The target is a NIPSNAP domain-containing protein from Bacteroidota, possibly a single domain of it.

Target sequence: MAFHNKETSIESPIHQLRIYQVPKENRMVFHERFRDHAHRIMKKYGFNIVSIWESNFNNKVEFVYLLEWKDKKTMENAWKNFMADQEWKDIKKESSKIHGTFVENIEDRTLMLTDYSPQKKLLKE

Starting nanobody, numbered sequentially along the chain: QVQLQESGGGLVAAGGSLRLSCAASGNISSINGMGWYRQAPGKERELVASIAEYDYTDYADSVKGRFTISRDNAKNTVYLAMASLKPEDTAVYYCAAVVNNDDGPDFDDPGVPKYWGQGTQVTVSS

Predicted complex (target, then binder):
Amino acid sequence: MAFHNKETSIESPIHQLRIYQVPKENRMVFHERFRDHAHRIMKKYGFNIVSIWESNFNNKVEFVYLLEWKDKKTMENAWKNFMADQEWKDIKKESSKIHGTFVENIEDRTLMLTDYSPQKKLLKE
Amino acid sequence: QVQLQESGGGLVAAGGSLRLSCAASGNISSINGMGWYRQAPGKERELVASIAEYDYTDYADSVKGRFTISRDNAKNTVYLAMASLKPEDTAVYYCAAVVNNDDGPDFDDPGVPKYWGQGTQVTVSS
């Protein structure tokens, strides 16, 4: 006996908002490290960055970026692999040795598009 | 601030098991990783196991396969399950927490954790 499962759900990506509070004295070197190293290594592990921003909030530099992920498991595995990357570990250790506290705080929020969002996917295919 | 409270230490026979617990309270939303360290008499404090965001875990070679670190986010508690215990595992075990991580804290550096528990004694008899 065969039956049809009508699929009525739309597969939606999840989004991850990262907000880093960066000491003003480290602003330039933080951007250099992200631009020249972190971004490249993240791409190695399948990170999909939608956009990267900077803002000033409460007299602190905030570095903000939004990621798009297929699903939560993909996101978690990618982060786990990125954190384990030896080149990245070495780069962070050297940054801390030279510049001290490189990041003061990180906020991490998982976001789901609402069904009334104008866009259902933020990255171009 | 953050307070860490360890429990579960004690005396156990070689080959036995213990589970250490570390409950975090206070400004716990700032915690980005936690670890267990140990210090035997006359030795330097060493990393035993760590857990970071996304359940990235790491273990000292001497405990791999015998110890498991885990986290219960609902209870803000990190556990160290210790199995196949040996007399050389005898030490004071310390829980530690990292705030303000940099996408994966360096737990090998004992200066990286900001908060420490007071320690719990584990004694493994032969």
């Amino acid at each position: 006996m065969a039956f049809h499962n009508k699929e009525t759900s739309i597969e939606s990506p999840i989004h991850q908002l990262r907000i880093y509070q960066v000491p003003k004295e480290n602003r330039m070197v933080f951007h250099e490290r992200f631009r020249d190293h972190a971004h490249r290594i993240m791409k190695k592990y399948g990170f999909n960055i939608v956009s990267i921003w900077e803002s000033n909030f409460n007299n602190k530099v905030e570095f903000v970026y939004l990621l798009e992920w297929k699903d939560k498991k993909t996101m978690e595995n990618a982060w786990k692999n990125f954190m384990a990357d030896q080149e990245w570990k070495d780069i962070k250790k050297e940054s801390s040795k030279i510049h001290g506290t490189f990041v003061e705080n990180i906020e991490d929020r998982t976001l789901m598009l609402t069904d009334y969002s104008p866009q259902k996917k933020l990255l171009k295919e | 601030q953050v307070q860490l409270q360890e429990s579960g230490g004690g005396l156990v026979a070689a080959g036995g098991s213990l589970r250490l617990s570390c409950a975090a309270s206070g400004n716990i939303s700032s915690i980005n990783g936690m670890g267990w360290y140990r210090q035997a008499p006359g030795k330097e404090r060493e990393l035993v196991a760590s857990i970071a965001e996304y359940d990235y875990t790491d273990y000292a070679d001497s405990v791999k396969g015998r110890f498991t670190i885990s986290r219960d986010n609902a209870k803000n508690t990190v556990y160290l399950a210790m199995a196949s215990l040996k007399p050389e595992d005898t030490a004071v075990y310390y829980c530690a927490a990292v705030v303000n991580n940099d996408d994966g804290p360096d737990f090998d550096d004992p200066g990286v954790p900001k908060y420490w528990g007071q320690g719990t004694q584990v004694t493994v008899s032969s």

All structures and binding outcomes here are computed predictions, with no measurements behind them.

The first trial makes the binder mutation p.Asp106Arg, and computed binding stays about level. Asp106, in CDR3, only grazes target Lys93, whereas arginine packs against it. The added contact may be offset by bringing two positive charges together. The starting nanobody remains the best design so far.

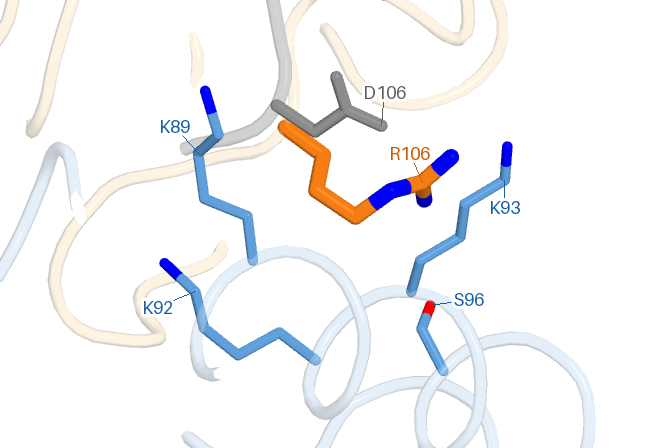
Close-up of p.Asp106Arg near target Lys89, Lys92 and Lys93, with the old side chain in gray, the new one in orange and target residues in blue. Throughout, dashed lines are the polar contacts of just the one model drawn; only those that persist from model to model count as bonds in the text.

With p.Asp55Ser/p.Asn101Gly/p.Asp106Phe, computed binding goes down. All three original residues are marginal contacts: Asp55 in CDR2 brushes target Lys80, while in CDR3 Asn101 brushes target Val103 and Ile106, and Asp106 target Lys93. The variant cannot be placed reliably on the target. Losing two acids near lysines or loosening the loop with glycine could contribute, but the effects cannot be separated.

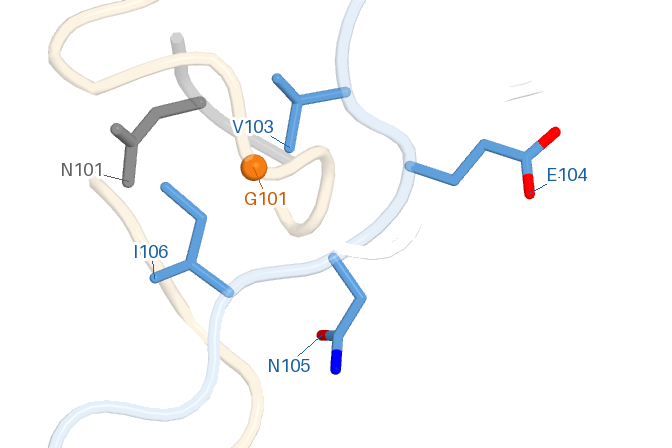
Close-up of p.Asn101Gly beside target Val103, Glu104, Asn105 and Ile106.

The single mutation p.Tyr56Glu sends computed binding sharply down. Tyr56, in CDR2, rests on target Met83 and Ala84 and hydrogen-bonds to target Lys89. Glutamate could in principle pair with that lysine, yet no dependable binding arrangement emerges. The likely cost is replacing a ring with a charge over a nonpolar patch of helix.

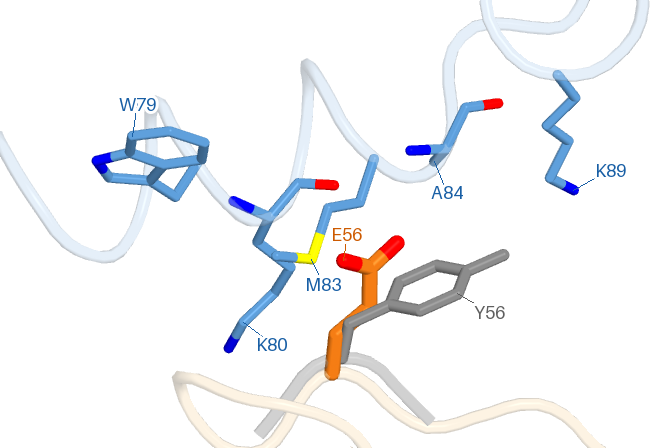
Close-up of p.Tyr56Glu, overlaid on the earlier pose, near target Met83, Ala84 and Lys89.

Computed binding for p.Asp55Phe/p.Asn100Asp/p.Asp103Thr goes far down, and the model settles on no clear pose. Binder Asp55 and Asn100 touch the target only lightly, but Asp103 in CDR3 is closely engaged. It forms a salt bridge with target Arg18, hydrogen-bonds to Tyr20, packs against Tyr20 and Trp79, and makes backbone hydrogen bonds with Trp88 and Lys92. Neutral threonine cannot keep the salt bridge, a plausible cost, although either accompanying mutation may also matter.

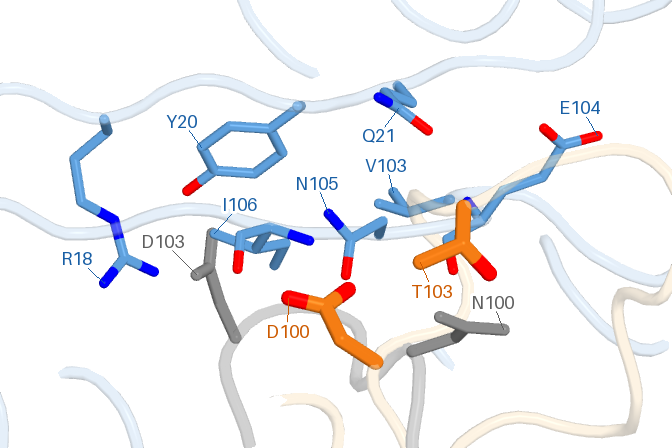
Close-up of p.Asp103Thr/p.Asn100Asp, overlaid on the earlier pose, near target Arg18, Tyr20 and Val103 to Ile106.

On its own, p.Asn100Thr takes computed binding steeply down. Asn100, in CDR3, merely skims target Val103, Glu104 and Asn105, so its contacts do not explain why the variant has no reliable placement. Threonine branches next to the backbone and may disturb a loop shape that asparagine allows.

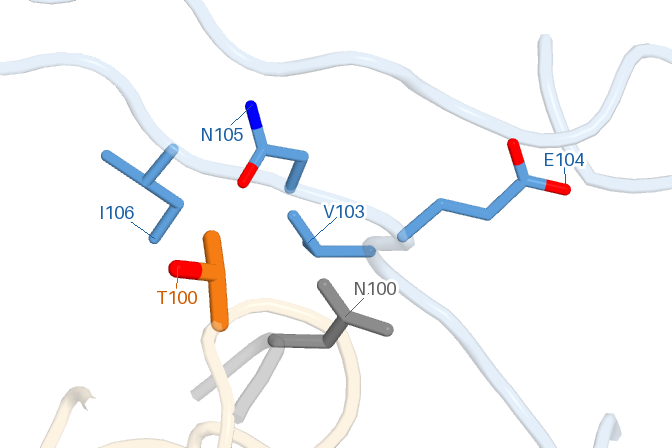
Close-up of p.Asn100Thr, overlaid on the earlier pose, beside target Val103 to Ile106.

The combination p.Asn32Tyr/p.Tyr54Glu/p.Tyr56Asp also brings computed binding far down. Asn32, in CDR1, has no consistent contact with the target. Tyr54, in CDR2, hydrogen-bonds to target Gln16 and Asp108 and packs against Glu76, Trp79 and Met83. The variant, whose position on the target is unresolved, swaps both CDR2 rings for acids. This probably sacrifices nonpolar packing and puts negative charge near target Glu76 and Asp108.

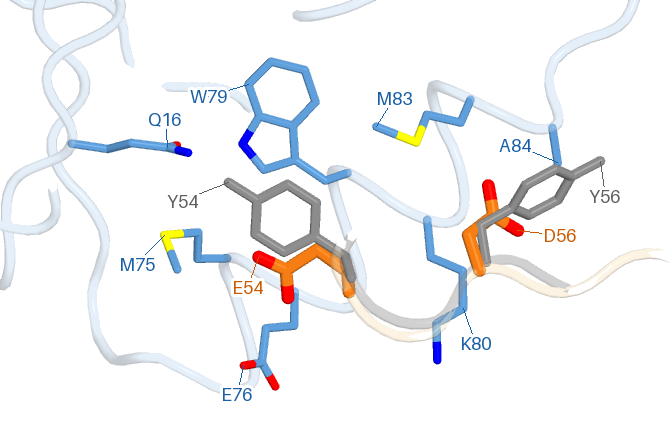
Close-up of p.Tyr54Glu/p.Tyr56Asp, overlaid on the earlier pose, near target Glu76, Trp79, Met83 and Ala84.

For p.Tyr54Val, computed binding goes down by a wide margin. Valine is nonpolar, but it is much shorter than tyrosine and presumably cannot cover target Trp79 and Met83 as the ring does. It also lacks a hydroxyl for target Gln16 and Asp108. No trustworthy pose remains to show which loss matters more.

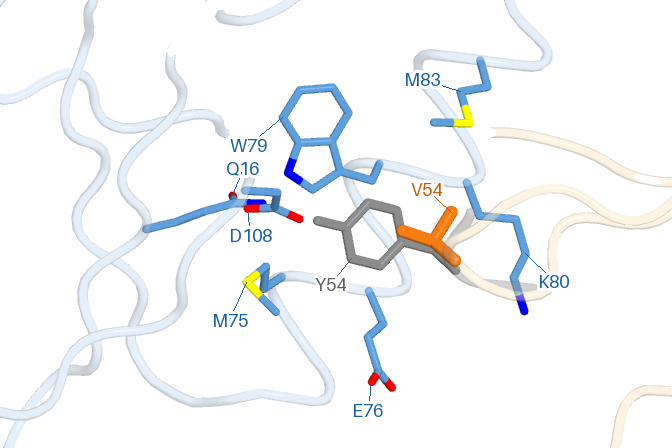
Close-up of p.Tyr54Val, overlaid on the earlier pose, near target Gln16, Trp79, Met83 and Asp108.

The next trial makes p.Asp55Glu, and computed binding goes sharply down. Asp55 has only a glancing contact with target Lys80, and glutamate keeps its charge while adding one methylene, yet the binder's placement becomes uncertain. The contacts do not account for this. Aspartate may help shape the CDR2 turn that presents the two neighboring rings.

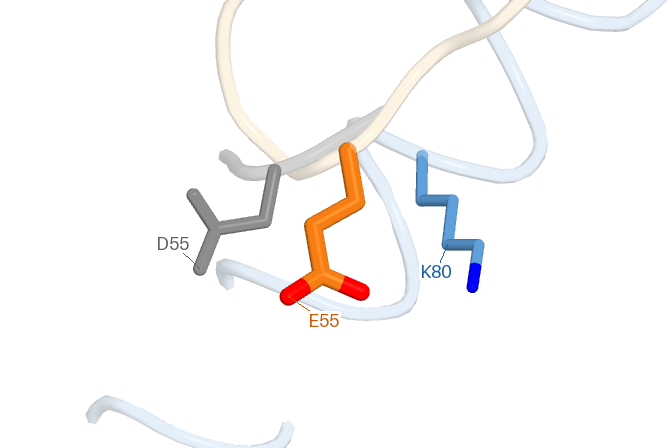
Close-up of p.Asp55Glu beside target Lys80.

Under p.Tyr54Glu/p.Tyr56Arg/p.Pro105Phe, computed binding goes a long way down, with no well-defined complex. Both rings that lie against target Met83 give way to charged side chains, and arginine may additionally be repelled by target Lys89. Pro105, in CDR3, scarcely reaches target Lys92, though replacing it could relax the loop. The individual contributions are unknown.

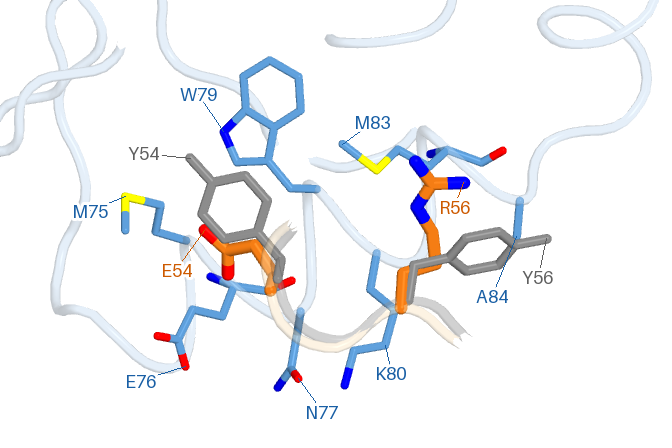
Close-up of p.Tyr54Glu/p.Tyr56Arg, overlaid on the earlier pose, near target Glu76, Trp79, Lys80 and Met83.

Computed binding goes steeply down with p.Asp55Gln/p.Asp102Gln/p.Asp103Val. Asp102, in CDR3, forms a salt bridge with target Arg33, packs against target Lys92 and shares a backbone hydrogen bond with it. Neutralizing both Asp102 and Asp103 removes the binder's charge partners for target Arg33 and Arg18, which could explain the lack of a credible pose. However, position 55 has already proved sensitive on its own, so the two CDR3 mutations need not be solely responsible.

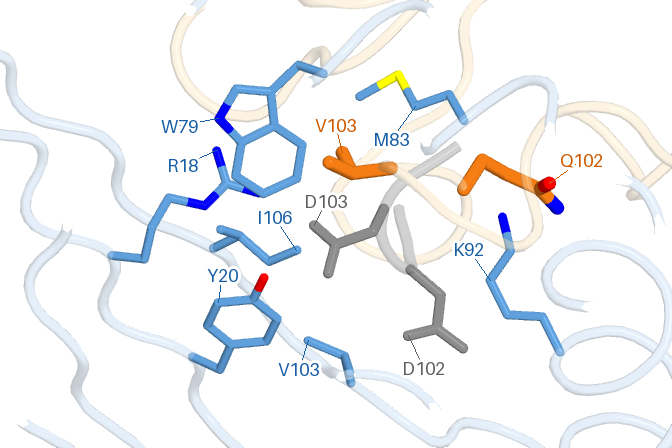
Close-up of p.Asp103Val/p.Asp102Gln, overlaid on the earlier pose, near target Arg18, Tyr20, Trp79 and Lys92.

The mutations p.Glu53Ser/p.Tyr54Pro/p.Asp102Ser drive computed binding far down. Glu53, in CDR2, sits near the like-charged target Asp108, so serine could relieve some repulsion. Any such benefit appears to be outweighed, as proline removes the aromatic ring at 54 and constrains the backbone, and serine at 102 cannot form a salt bridge with target Arg33. The variant finds no convincing fit.

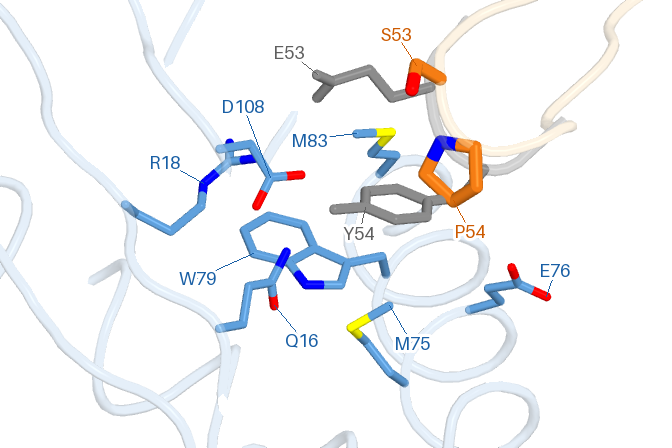
Close-up of p.Tyr54Pro/p.Glu53Ser, overlaid on the earlier pose, near target Arg18, Trp79, Met83 and Asp108.

With p.Tyr54Leu/p.Tyr56Arg/p.Asp102Asn, computed binding again goes well down and the pose is left in doubt. Leucine offers target Trp79 and Met83 a greasy surface but no flat face, and arginine puts a charge beside target Ala84. Asparagine keeps the shape of Asp102 without the charge that attracts target Arg33. Any of the three could contribute.

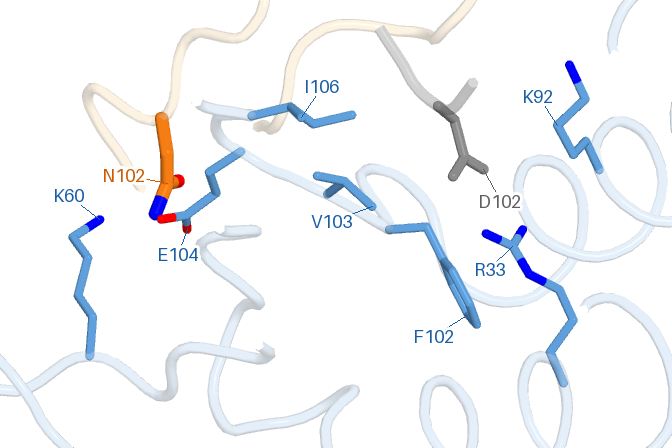
Close-up of p.Asp102Asn, overlaid on the earlier pose, near target Arg33 and Lys92.

Tested alone, p.Tyr54Ile sends computed binding down by a large amount. Isoleucine is bigger than valine but likewise yields no reliable complex, which suggests that hydrophobicity is not enough against target Trp79 and Met83. Position 54 may need the ring, the hydroxyl or both. The starting nanobody is still the best design so far.

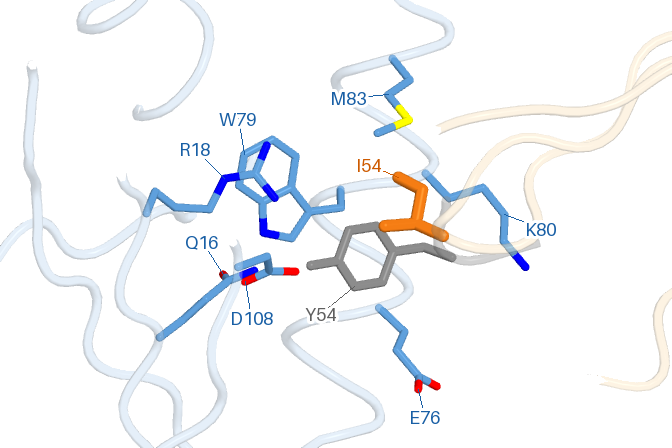
Close-up of p.Tyr54Ile, overlaid on the earlier pose, near target Gln16, Trp79, Met83 and Asp108.

The combination p.Tyr54Phe/p.Tyr56Phe/p.Gly104Pro moves computed binding up. Phe54 keeps the packing on target Trp79 and Met83, while the Glu76 contact and the hydrogen bonds to Gln16 and Asp108 disappear. Phe56 stays on target Met83 and Ala84 without bonding to Lys89. In CDR3, Pro104 retains glycine's backbone hydrogen bond with target Lys92, adds packing on target Met83 and may stiffen the loop. Binder Glu53 also no longer sits close to target Asp108.

No single mutation can take the credit, but the hydroxyls appear dispensable in this setting, pointing to the rings as the important feature. All three mutations are carried forward in the new best design so far.

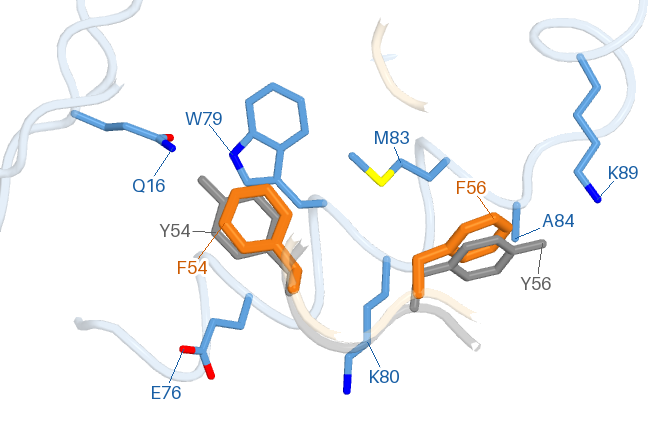
Close-up of p.Tyr54Phe/p.Tyr56Phe near target Trp79, Met83, Ala84 and Lys89.

Adding p.Gly111Arg to that design takes computed binding up further, and the mutation is kept. Neither glycine nor arginine at this CDR3 position makes a lasting contact with the target, and binder Glu53 returns to its like-charge approach to target Asp108. The contacts therefore do not explain the gain. An indirect effect on the conformation of the acid-rich loop is possible.

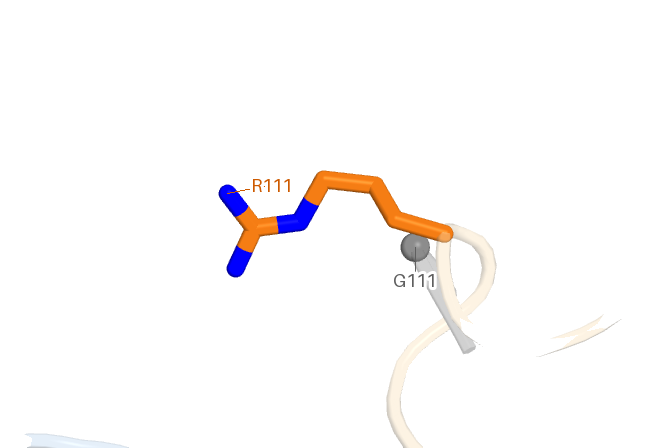
Close-up of p.Gly111Arg, with no target residue near enough to be drawn.

The best design overall carries p.Tyr54Phe/p.Tyr56Phe/p.Gly104Pro/p.Gly111Arg. Its computed binding is far above that of the starting nanobody, although the modelled interface is only moderately confident.

Final sequence: QVQLQESGGGLVAAGGSLRLSCAASGNISSINGMGWYRQAPGKERELVASIAEFDFTDYADSVKGRFTISRDNAKNTVYLAMASLKPEDTAVYYCAAVVNNDDPPDFDDPRVPKYWGQGTQVTVSS

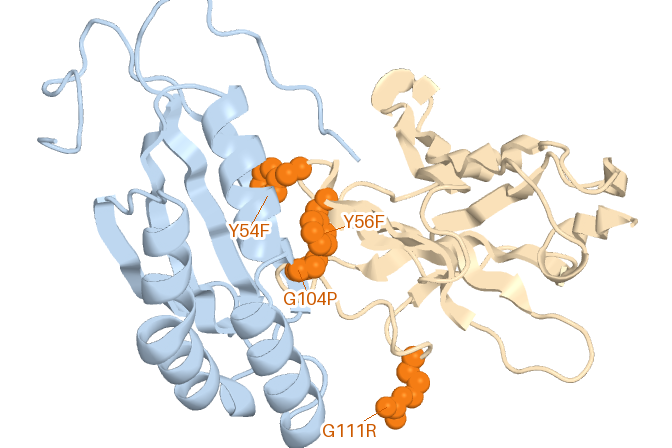
The whole final complex, with the target in pale blue, the binder in pale orange and side chains that differ from the start as orange spheres.

Against this target, the predictions favor a binder that covers the helical patch of Trp79, Met83 and Ala84 with aromatic rings at CDR2 positions 54 and 56. The preferred combination is phenylalanine at both, with proline at 104 also resting on target Met83.

They also favor acids facing the target's basic residues. Binder Asp102 pairs with target Arg33, and Asp103 with target Arg18 and Tyr20, though neither is mutated in isolation. The final model adds salt bridges from binder Glu53 to target Arg18 and from binder Asp106 and Asp108 to target Lys93, although arginine at 106 is tolerated in the starting design. Binder Asn100 makes a backbone-to-backbone hydrogen bond with target Ile106, and framework Arg71 and Asn73 pack on target Phe3. Arginine at 111 is favored without a direct contact.

The changes to avoid, on these predictions, are aliphatic or charged replacements for the two rings, loss of charge at 102 or 103, and even conservative substitutions at binder Asp55 and Asn100, which matter more than their faint starting contacts suggest.